# Reading a nanobody interface on BioD

The target is BioD, the ATP-dependent dethiobiotin synthetase of Gammaproteobacteria, an enzyme of biotin synthesis. The site is a proline-containing loop and the helix that follows it, and the binder is a nanobody of 122 residues.

Target sequence: MQVTLFIAGTDTEAGKTYVSCGLLQAFNKMGWSTLGIKPVASGCARSGGRLNNPDTRQLQQASSLQLPHEAVTPFAFEPPVSPNIAAMLDGRALTVTQINRKLRNTLACPAAARIIEGCGGWHTPLNDRETMADFVMANRFPVLLVVGIRLGCLNHSLLTVRSMLQEQANVVGWIANCVTPEMLRHKENIAYLQRCLPVPCAGVIGHGARPEDAIDLGTILNRLRRTE

Starting nanobody: EVQLVESGGGLVQPGGSLRLSCAASGFNPGIELMGWFRQAPGQEREFVALIYGGSGRTDYEDSAKGRFTISRDNAKNTVYLQMNSLKPEDTGVYFCAAVTFDPVTFLYKIYWGQGTQVTVSS

In silico complex, binder last:
């Protein structure tokens, strides 16, 4: 049995990597082989003539299968701008077709769970015609939404989920990530989202908590079975 | 006619300083960002610094932090790169870039200057 899950965020700082690593570790505890993937990253650091990315390093550390940085993040860009602009500045084509081509060997690895982390938000541009959403929809990846619980999260979550559902994305659930140590009304925000989002909450990660202990894999796996 | 013209390059000793200028002309309002890139012989063009049009936020590659300062004079439509504590590794052709967004076509466009040579050697 093989599971592939795309991790979307409400924004760039929603905690996608934190949740992605938690998912990898939760599947590892189940005895599943795991592979974390971040197809596109901008703002990468240059060291020794090569680009690297802290998110990719964390995904590698959390994965049971070990692949080189370039196999996990085939599109790494140094300028800290939107991927479409970064690709133009680098003189490289960034398209859904090119991402799929570069990931062919990575996705052929025999991982029971593949966790694919997005860049930015749901409609982060890749080029003048495509966004991250187009990559997800072309591959029909199931989507888990990470909501960074902070000021403005209700609006961002509603807009993101409505867009995903209008576009017929397979949204299997969402995770609340408490990104600050204290939020006066974080419980009220989470309760609102639980009532208003038409997809299940698959976990609430308190600030500083271990995500692998807070993620409800049962809910996620049940939703994946319903869509097969 | 859209143009980016760099100037201010030259030969300098290690530890020295240079100030690069990039004069932008012919652009409509709406430059999203401008920046500096460098290319050493036989190497790919590398990011050096960016400045955002609206906010004035700046970003630098790691080796430039603390040594280089990017700034913009909106009245002159000119972007500067003040380079201090120059090292031989900073040698290369420095290119100015401008990124625009056309709200009618919804397309981004990149413009590059011709480049200005910076050489750091004793």
């Amino acid at each position: 049995m093989q599971v592939t899950l795309f991790i979307a965020g409400t924004d760039t700082e929603a905690g996608k990597t934190y949740v992605s690593c938690g998912l990898l570790q939760a599947f590892n505890k189940m005895g599943w082989s795991t592979l974390g993937i971040k197809p596109v990253a901008s703002g990468c650091a240059r060291s020794g003539g090569r680009l690297n990315n802290p998110d990719t390093r964390q995904l590698q550390q959390a994965s049971s299968l070990q692949l080189p940085h370039e196999a996990v993040t085939p599109f790494a860009f140094e300028p800290p701008v939107s991927p479409n602009i970064a690709a133009m500045l680098d003189g490289r084509a960034l398209t859904v077709t090119q991402i799929n081509r570069k990931l062919r060997n990575t996705l052929a690895c025999p991982a029971a769970a593949r966790i694919i982390e997005g860049c930015g938000g749901w409609h982060t541009p890749l080029n003048d015609r495509e966004t991250m959403a187009d990559f997800v929809m072309a591959n029909r990846f199931p989507v888990l939404l990470v909501v960074g619980i902070r000021l403005g999260c209700l609006n961002h979550s509603l807009l993101t989920v409505r867009s995903m559902l209008q576009e017929q994305a397979n949204v299997v659930g969402w995770i609340a990530n408490c990104v600050t140590p204290e939020m006066l009304r974080h419980k009220e925000n989470i309760a609102y989202l639980q009532r208003c989002l038409p997809v299940p909450c698959a976990g609430v990660i308190g600030h500083g908590a271990r995500p692998e202990d807070a993620i409800d894999l049962g809910t996620i796996l049940n939703r994946l079975r319903r869509t097969e | 006619e859209v143009q980016l013209v760099e100037s201010g390059g030259g030969l300098v000793q290690p530890g020295g300083s240079l100030r690069l200028s990039c004069a932008a002309s012919g652009f409509n309002p709406g430059i999203e960002l401008m920046g500096w890139f460098r290319q050493a012989p036989g190497q790919e063009r590398e990011f050096v610094a960016l400045i955002y049009g609206g906010s004035g936020r700046t970003d630098y590659e790691d080796s430039a932090k603390g040594r280089f300062t990017i700034s913009r004079d909106n009245a002159k439509n000119t972007v500067y790169l003040q380079m201090n504590s120059l090292k031989p590794e900073d040698t290369g052709v420095y290119f100015c870039a401008a990124v625009t967004f056309d709200p009618v076509t919804f397309l981004y466009k990149i413009y590059w200057g011709q480049g200005t040579q910076v050489t750091v050697s004793s």

Numbering runs sequentially along each chain, without an antibody scheme. All structures and binding effects here come from computation, not measurement.

At the start, the target loop, E78 to V81, meets binder F37, F47, L50, Y52 and D59. The target helix presents I85, M88 and L89 to binder F37, V99, Y108, I110 and W112. Each design is compared with the reference, the best sequence so far, and every replacement is in the binder.

## 1. Y52D

Q: Is Y52D likely to make the binder stickier toward BioD?

A: No, predicted binding is about unchanged. In CDR2, the second binding loop, Y52 hydrogen-bonds to the backbone of target P80 and rests against target V81. Aspartate keeps neither interaction, which suggests that these contacts contribute little overall. The starting sequence remains the reference.

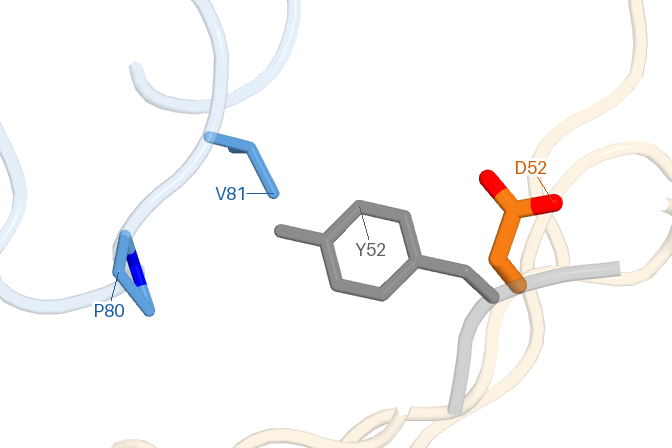
Y52D beside target P80 and V81, with the old side chain gray, the new one orange and target residues blue. Throughout, dashed lines are the polar contacts of just the one model drawn; the text follows the consensus of the predictions, so the two can differ.

## 2. G53I

Q: Does G53I reduce binding to the target?

A: No, it increases predicted binding. Neither residue at this CDR2 position holds a contact with BioD, but binder R57 gains a hydrogen bond to the backbone of target P80. Isoleucine allows far less backbone freedom than glycine, so it may settle the loop in a shape that positions R57. G53I enters the reference.

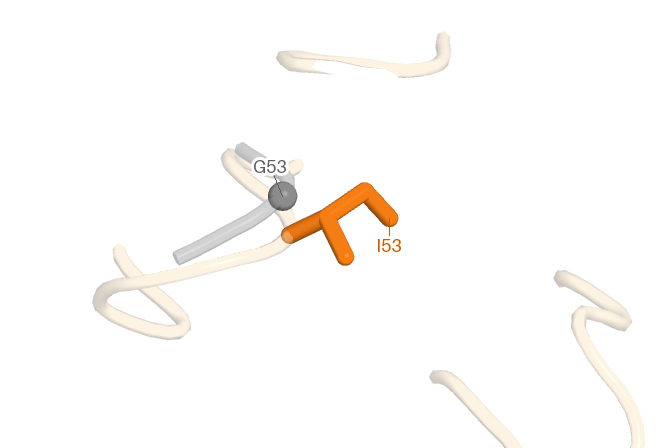
G53I, with no target residue near enough to draw.

## 3. L50V

Q: Does the L50V design retain less affinity than the reference?

A: Yes, it is predicted to retain less. Both leucine and valine at this CDR2 position lie against target P80. Valine is shorter and branches nearer the backbone, so it probably fits the proline ring less snugly. Leucine stays.

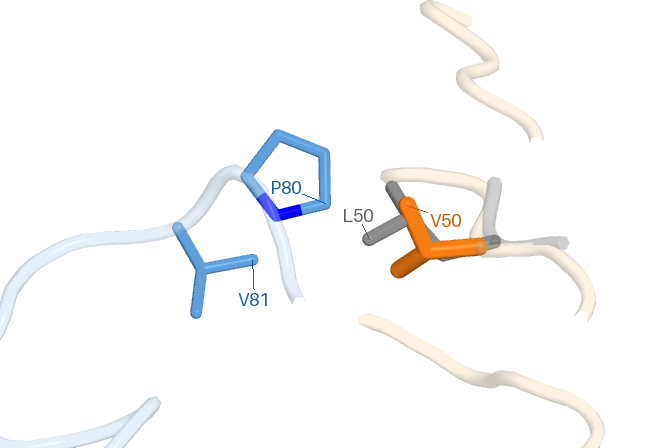
L50V next to target P80 and V81.

## 4. L33Y and K109L

Q: Would a design with L33Y and K109L outcompete the reference?

A: No, it is expected to lose by a wide margin. In the reference, L33 in CDR1 grazes target V81, and K109 in CDR3 grazes target M88. The variant cannot be placed reliably on BioD, so its contacts are unknown. A bulky tyrosine might crowd the interface, but the effects of the two replacements cannot be separated. Neither is kept.

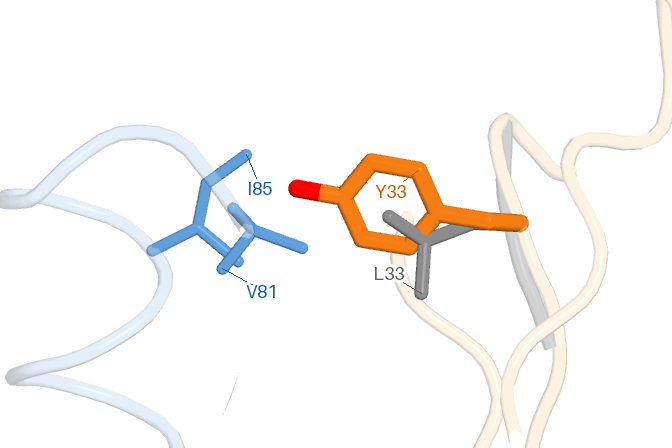
L33Y near target V81 and I85, with the variant laid onto the earlier design's pose.

## 5. V104R

Q: What is the verdict on V104R: tighter, looser or the same?

A: About the same, as modelled. Neither valine nor arginine at this CDR3 position engages BioD consistently, which may be why a large charged group is tolerated. Binder R57 loses its hydrogen bond to target P80 without evident cost, a caution against crediting that bond alone for design 2. The reference stands.

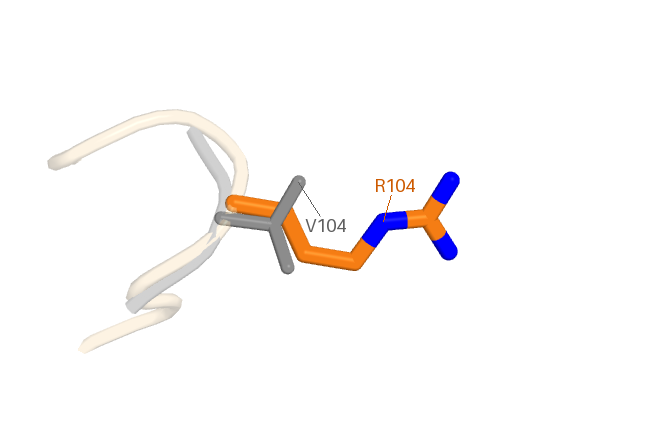
V104R, with no target residue within drawing range.

## 6. N28I

Q: Does N28I impair binding to BioD?

A: No, it improves computed binding. This CDR1 position has no lasting contact with the target before or after, so contacts do not explain the gain. Exchanging a polar amide for a branched hydrocarbon could alter the loop's preferred shape, though that is conjecture. N28I joins G53I in the reference.

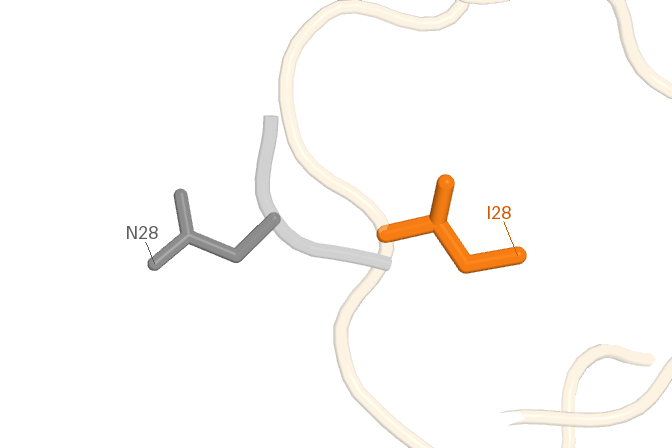
N28I, with no target residue close enough to show.

## 7. Y108I

Q: Is Y108I likely to make the nanobody stickier?

A: No, it is predicted to be far less sticky. Y108 in CDR3 lies across I85 and M88 of the target helix, whereas isoleucine reaches only I85. A broad aromatic ring can span side chains on neighboring helical turns, and being hydrophobic is apparently not enough to substitute for it. Tyrosine stays.

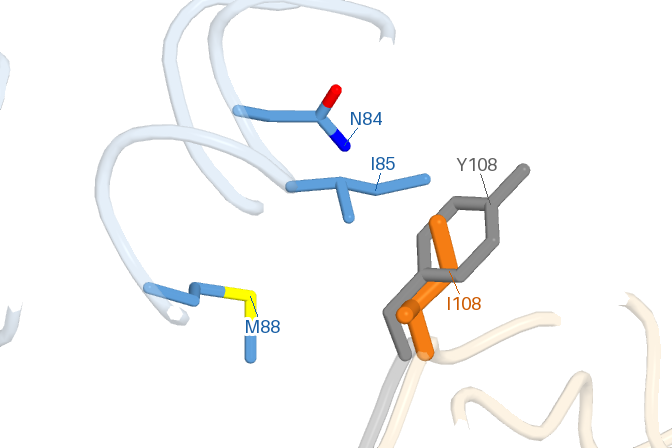
Y108I with target N84, I85 and M88.

## 8. L33D

Q: Does L33D reduce binding to the target?

A: Yes, it sharply reduces predicted binding. L33 only brushes target V81, yet with aspartate there is no dependable model of the complex. The leucine may support the binder's own loops, or a charge may be costly beside this nonpolar surface. Either reading is compatible with design 4, and here position 33 alone accounts for the loss. Leucine stays.

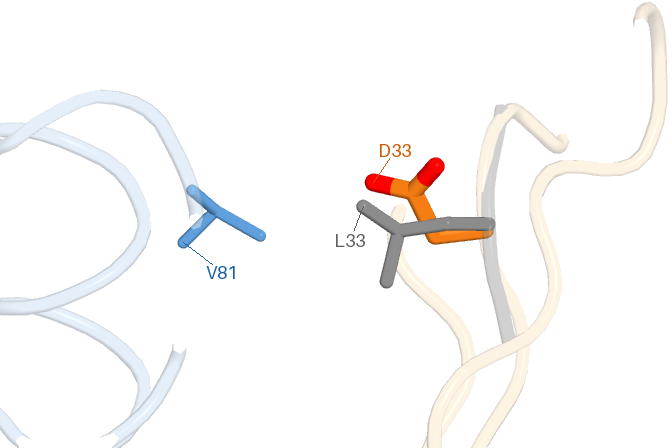
L33D near target V81, with the variant superimposed on the earlier design's pose.

## 9. L50V with I28 present

Q: With N28I now in place, does L50V leave less affinity than the reference has?

A: Yes, predicted affinity drops again. Valine gives up leucine's packing against target P80 and merely skims target V81. Binder L33 comes to rest on target I85, but this evidently does not compensate. The same result in two backgrounds suggests that leucine's reach matters, and the reference keeps it.

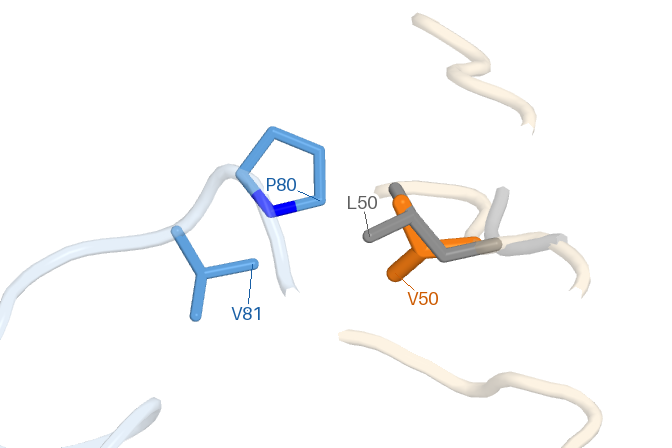
L50V alongside target P80 and V81.

## 10. G30S and Y52D

Q: Would a design with G30S and Y52D outcompete the reference?

A: No, the prediction is that it would lose. Position 30 in CDR1 forms no stable target contact as glycine or serine. Y52 by now touches target P80 and V81 only lightly, and aspartate loses even that, while binder L50 slips off P80.

Y52D is neutral in design 1, so the cost could come from G30S, from the changed background or from the combination. Neither replacement is carried forward.

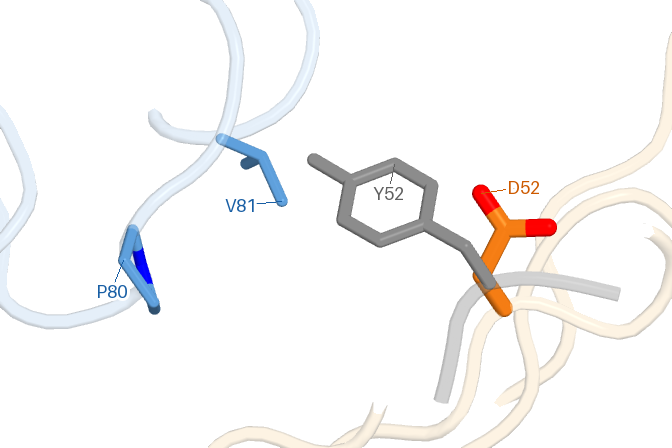
Y52D with target P80 and V81.

## 11. K109D

Q: Does K109D make binding tighter, looser or the same?

A: Looser, by prediction. Lysine and aspartate each make only glancing contact with target M88, so the contacts offer no explanation. Reversing the charge between binder Y108 and I110 might disturb how this stretch of CDR3 meets the helix. Lysine stays.

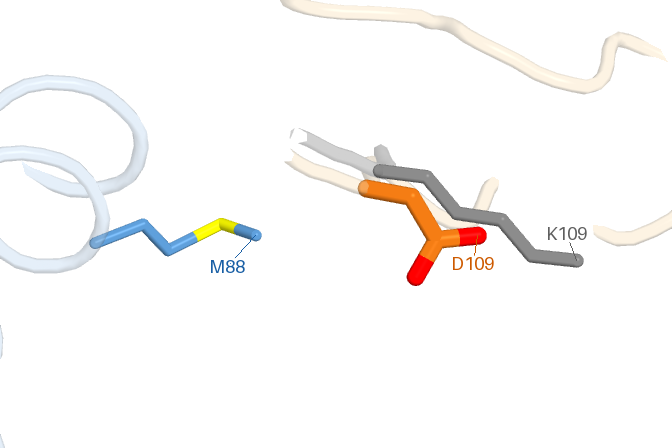
K109D beside target M88.

## 12. V104R with I28 present

Q: Does V104R impair binding when N28I is also present?

A: No, modelled binding is left essentially intact. Once more, neither side chain settles against BioD, and this time no contact is lost elsewhere. The position appears tolerant of arginine, but with no gain the reference keeps valine.

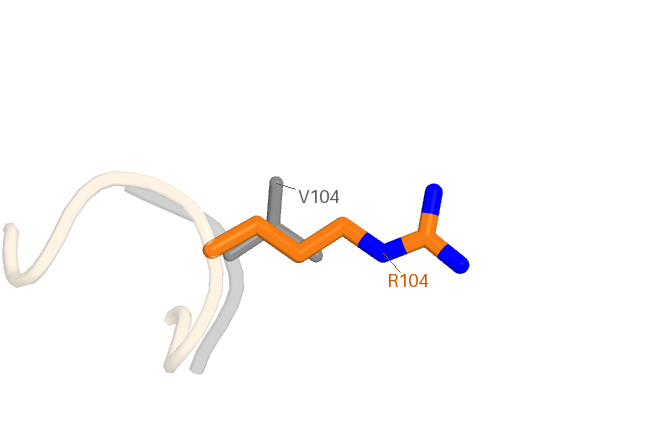
V104R, with no target residue near enough to appear.

## 13. F106L and I110A

Q: Are F106L and I110A together likely to make the binder stickier?

A: Yes, the pair is predicted to be stickier. Both lie in CDR3. Position 106 has no persistent target contact with either side chain. I110 sits against target M88 and L89, while alanine keeps only M88.

The gain therefore comes despite a lost contact. A smaller residue at 110 may let its neighbors fit the helix better, or leucine at 106 may suit the loop, and neither can be credited alone. Both enter the reference.

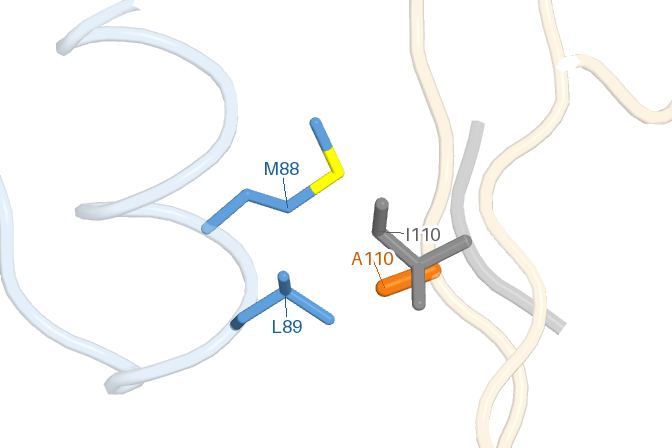
I110A with target M88 and L89.

## 14. P29N

Q: Does P29N reduce binding to BioD?

A: No, predicted binding holds. Neither residue at this CDR1 position maintains contact with the target, and proline's restraint on the backbone seems dispensable here. The reference is unchanged.

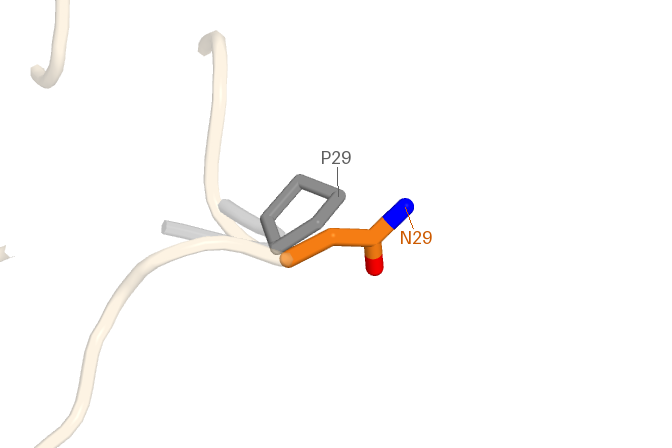
P29N, with no target residue close enough to draw.

## What BioD wants from a binder

The best design overall is design 13, carrying N28I, G53I, F106L and I110A. It is predicted to bind far better than the start, with moderate confidence in the modelled interface.

Final sequence: EVQLVESGGGLVQPGGSLRLSCAASGFIPGIELMGWFRQAPGQEREFVALIYIGSGRTDYEDSAKGRFTISRDNAKNTVYLQMNSLKPEDTGVYFCAAVTFDPVTLLYKAYWGQGTQVTVSS

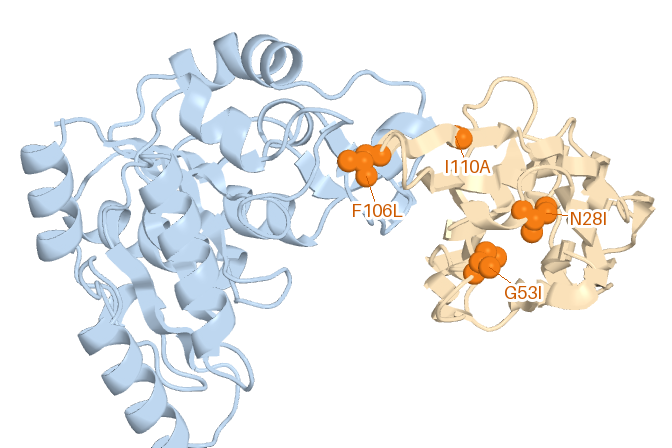
The final complex, with the target pale blue, the binder pale orange and side chains that differ from the start as orange spheres.

The predictions favor a mostly hydrophobic surface covering both the target's loop and its helix. At the loop, binder framework residues F37 and F47 meet target P79, while binder F47, L50 and D59 gather around target P80. Position 50 does better with leucine than with the shorter valine. Polar links accompany this packing: binder R57 hydrogen-bonds to the backbone of target P80, the backbone of binder F47 bonds to target E78, and binder E46 forms a salt bridge with target R46.

At the helix, the predictions favor a broad ring at binder position 108, where tyrosine spans target I85 and M88. Binder V99, A110 and W112 complete the nonpolar cover, and binder L107 rests on target D128. The framework contacts, like those of binder R57, D59, V99 and L107, are never varied, so their importance is inferred from the structure alone.

Away from direct contact, the predictions favor isoleucine at binder positions 28 and 53, and leucine at 106 when paired with the small A110. They disfavor shortening L50, exchanging Y108 for isoleucine and placing aspartate at 33 or 109, as well as the pairs L33Y with K109L and G30S with Y52D. Avoid assuming that a lightly touching residue is free to change, since some of the clearest predicted losses come from such positions.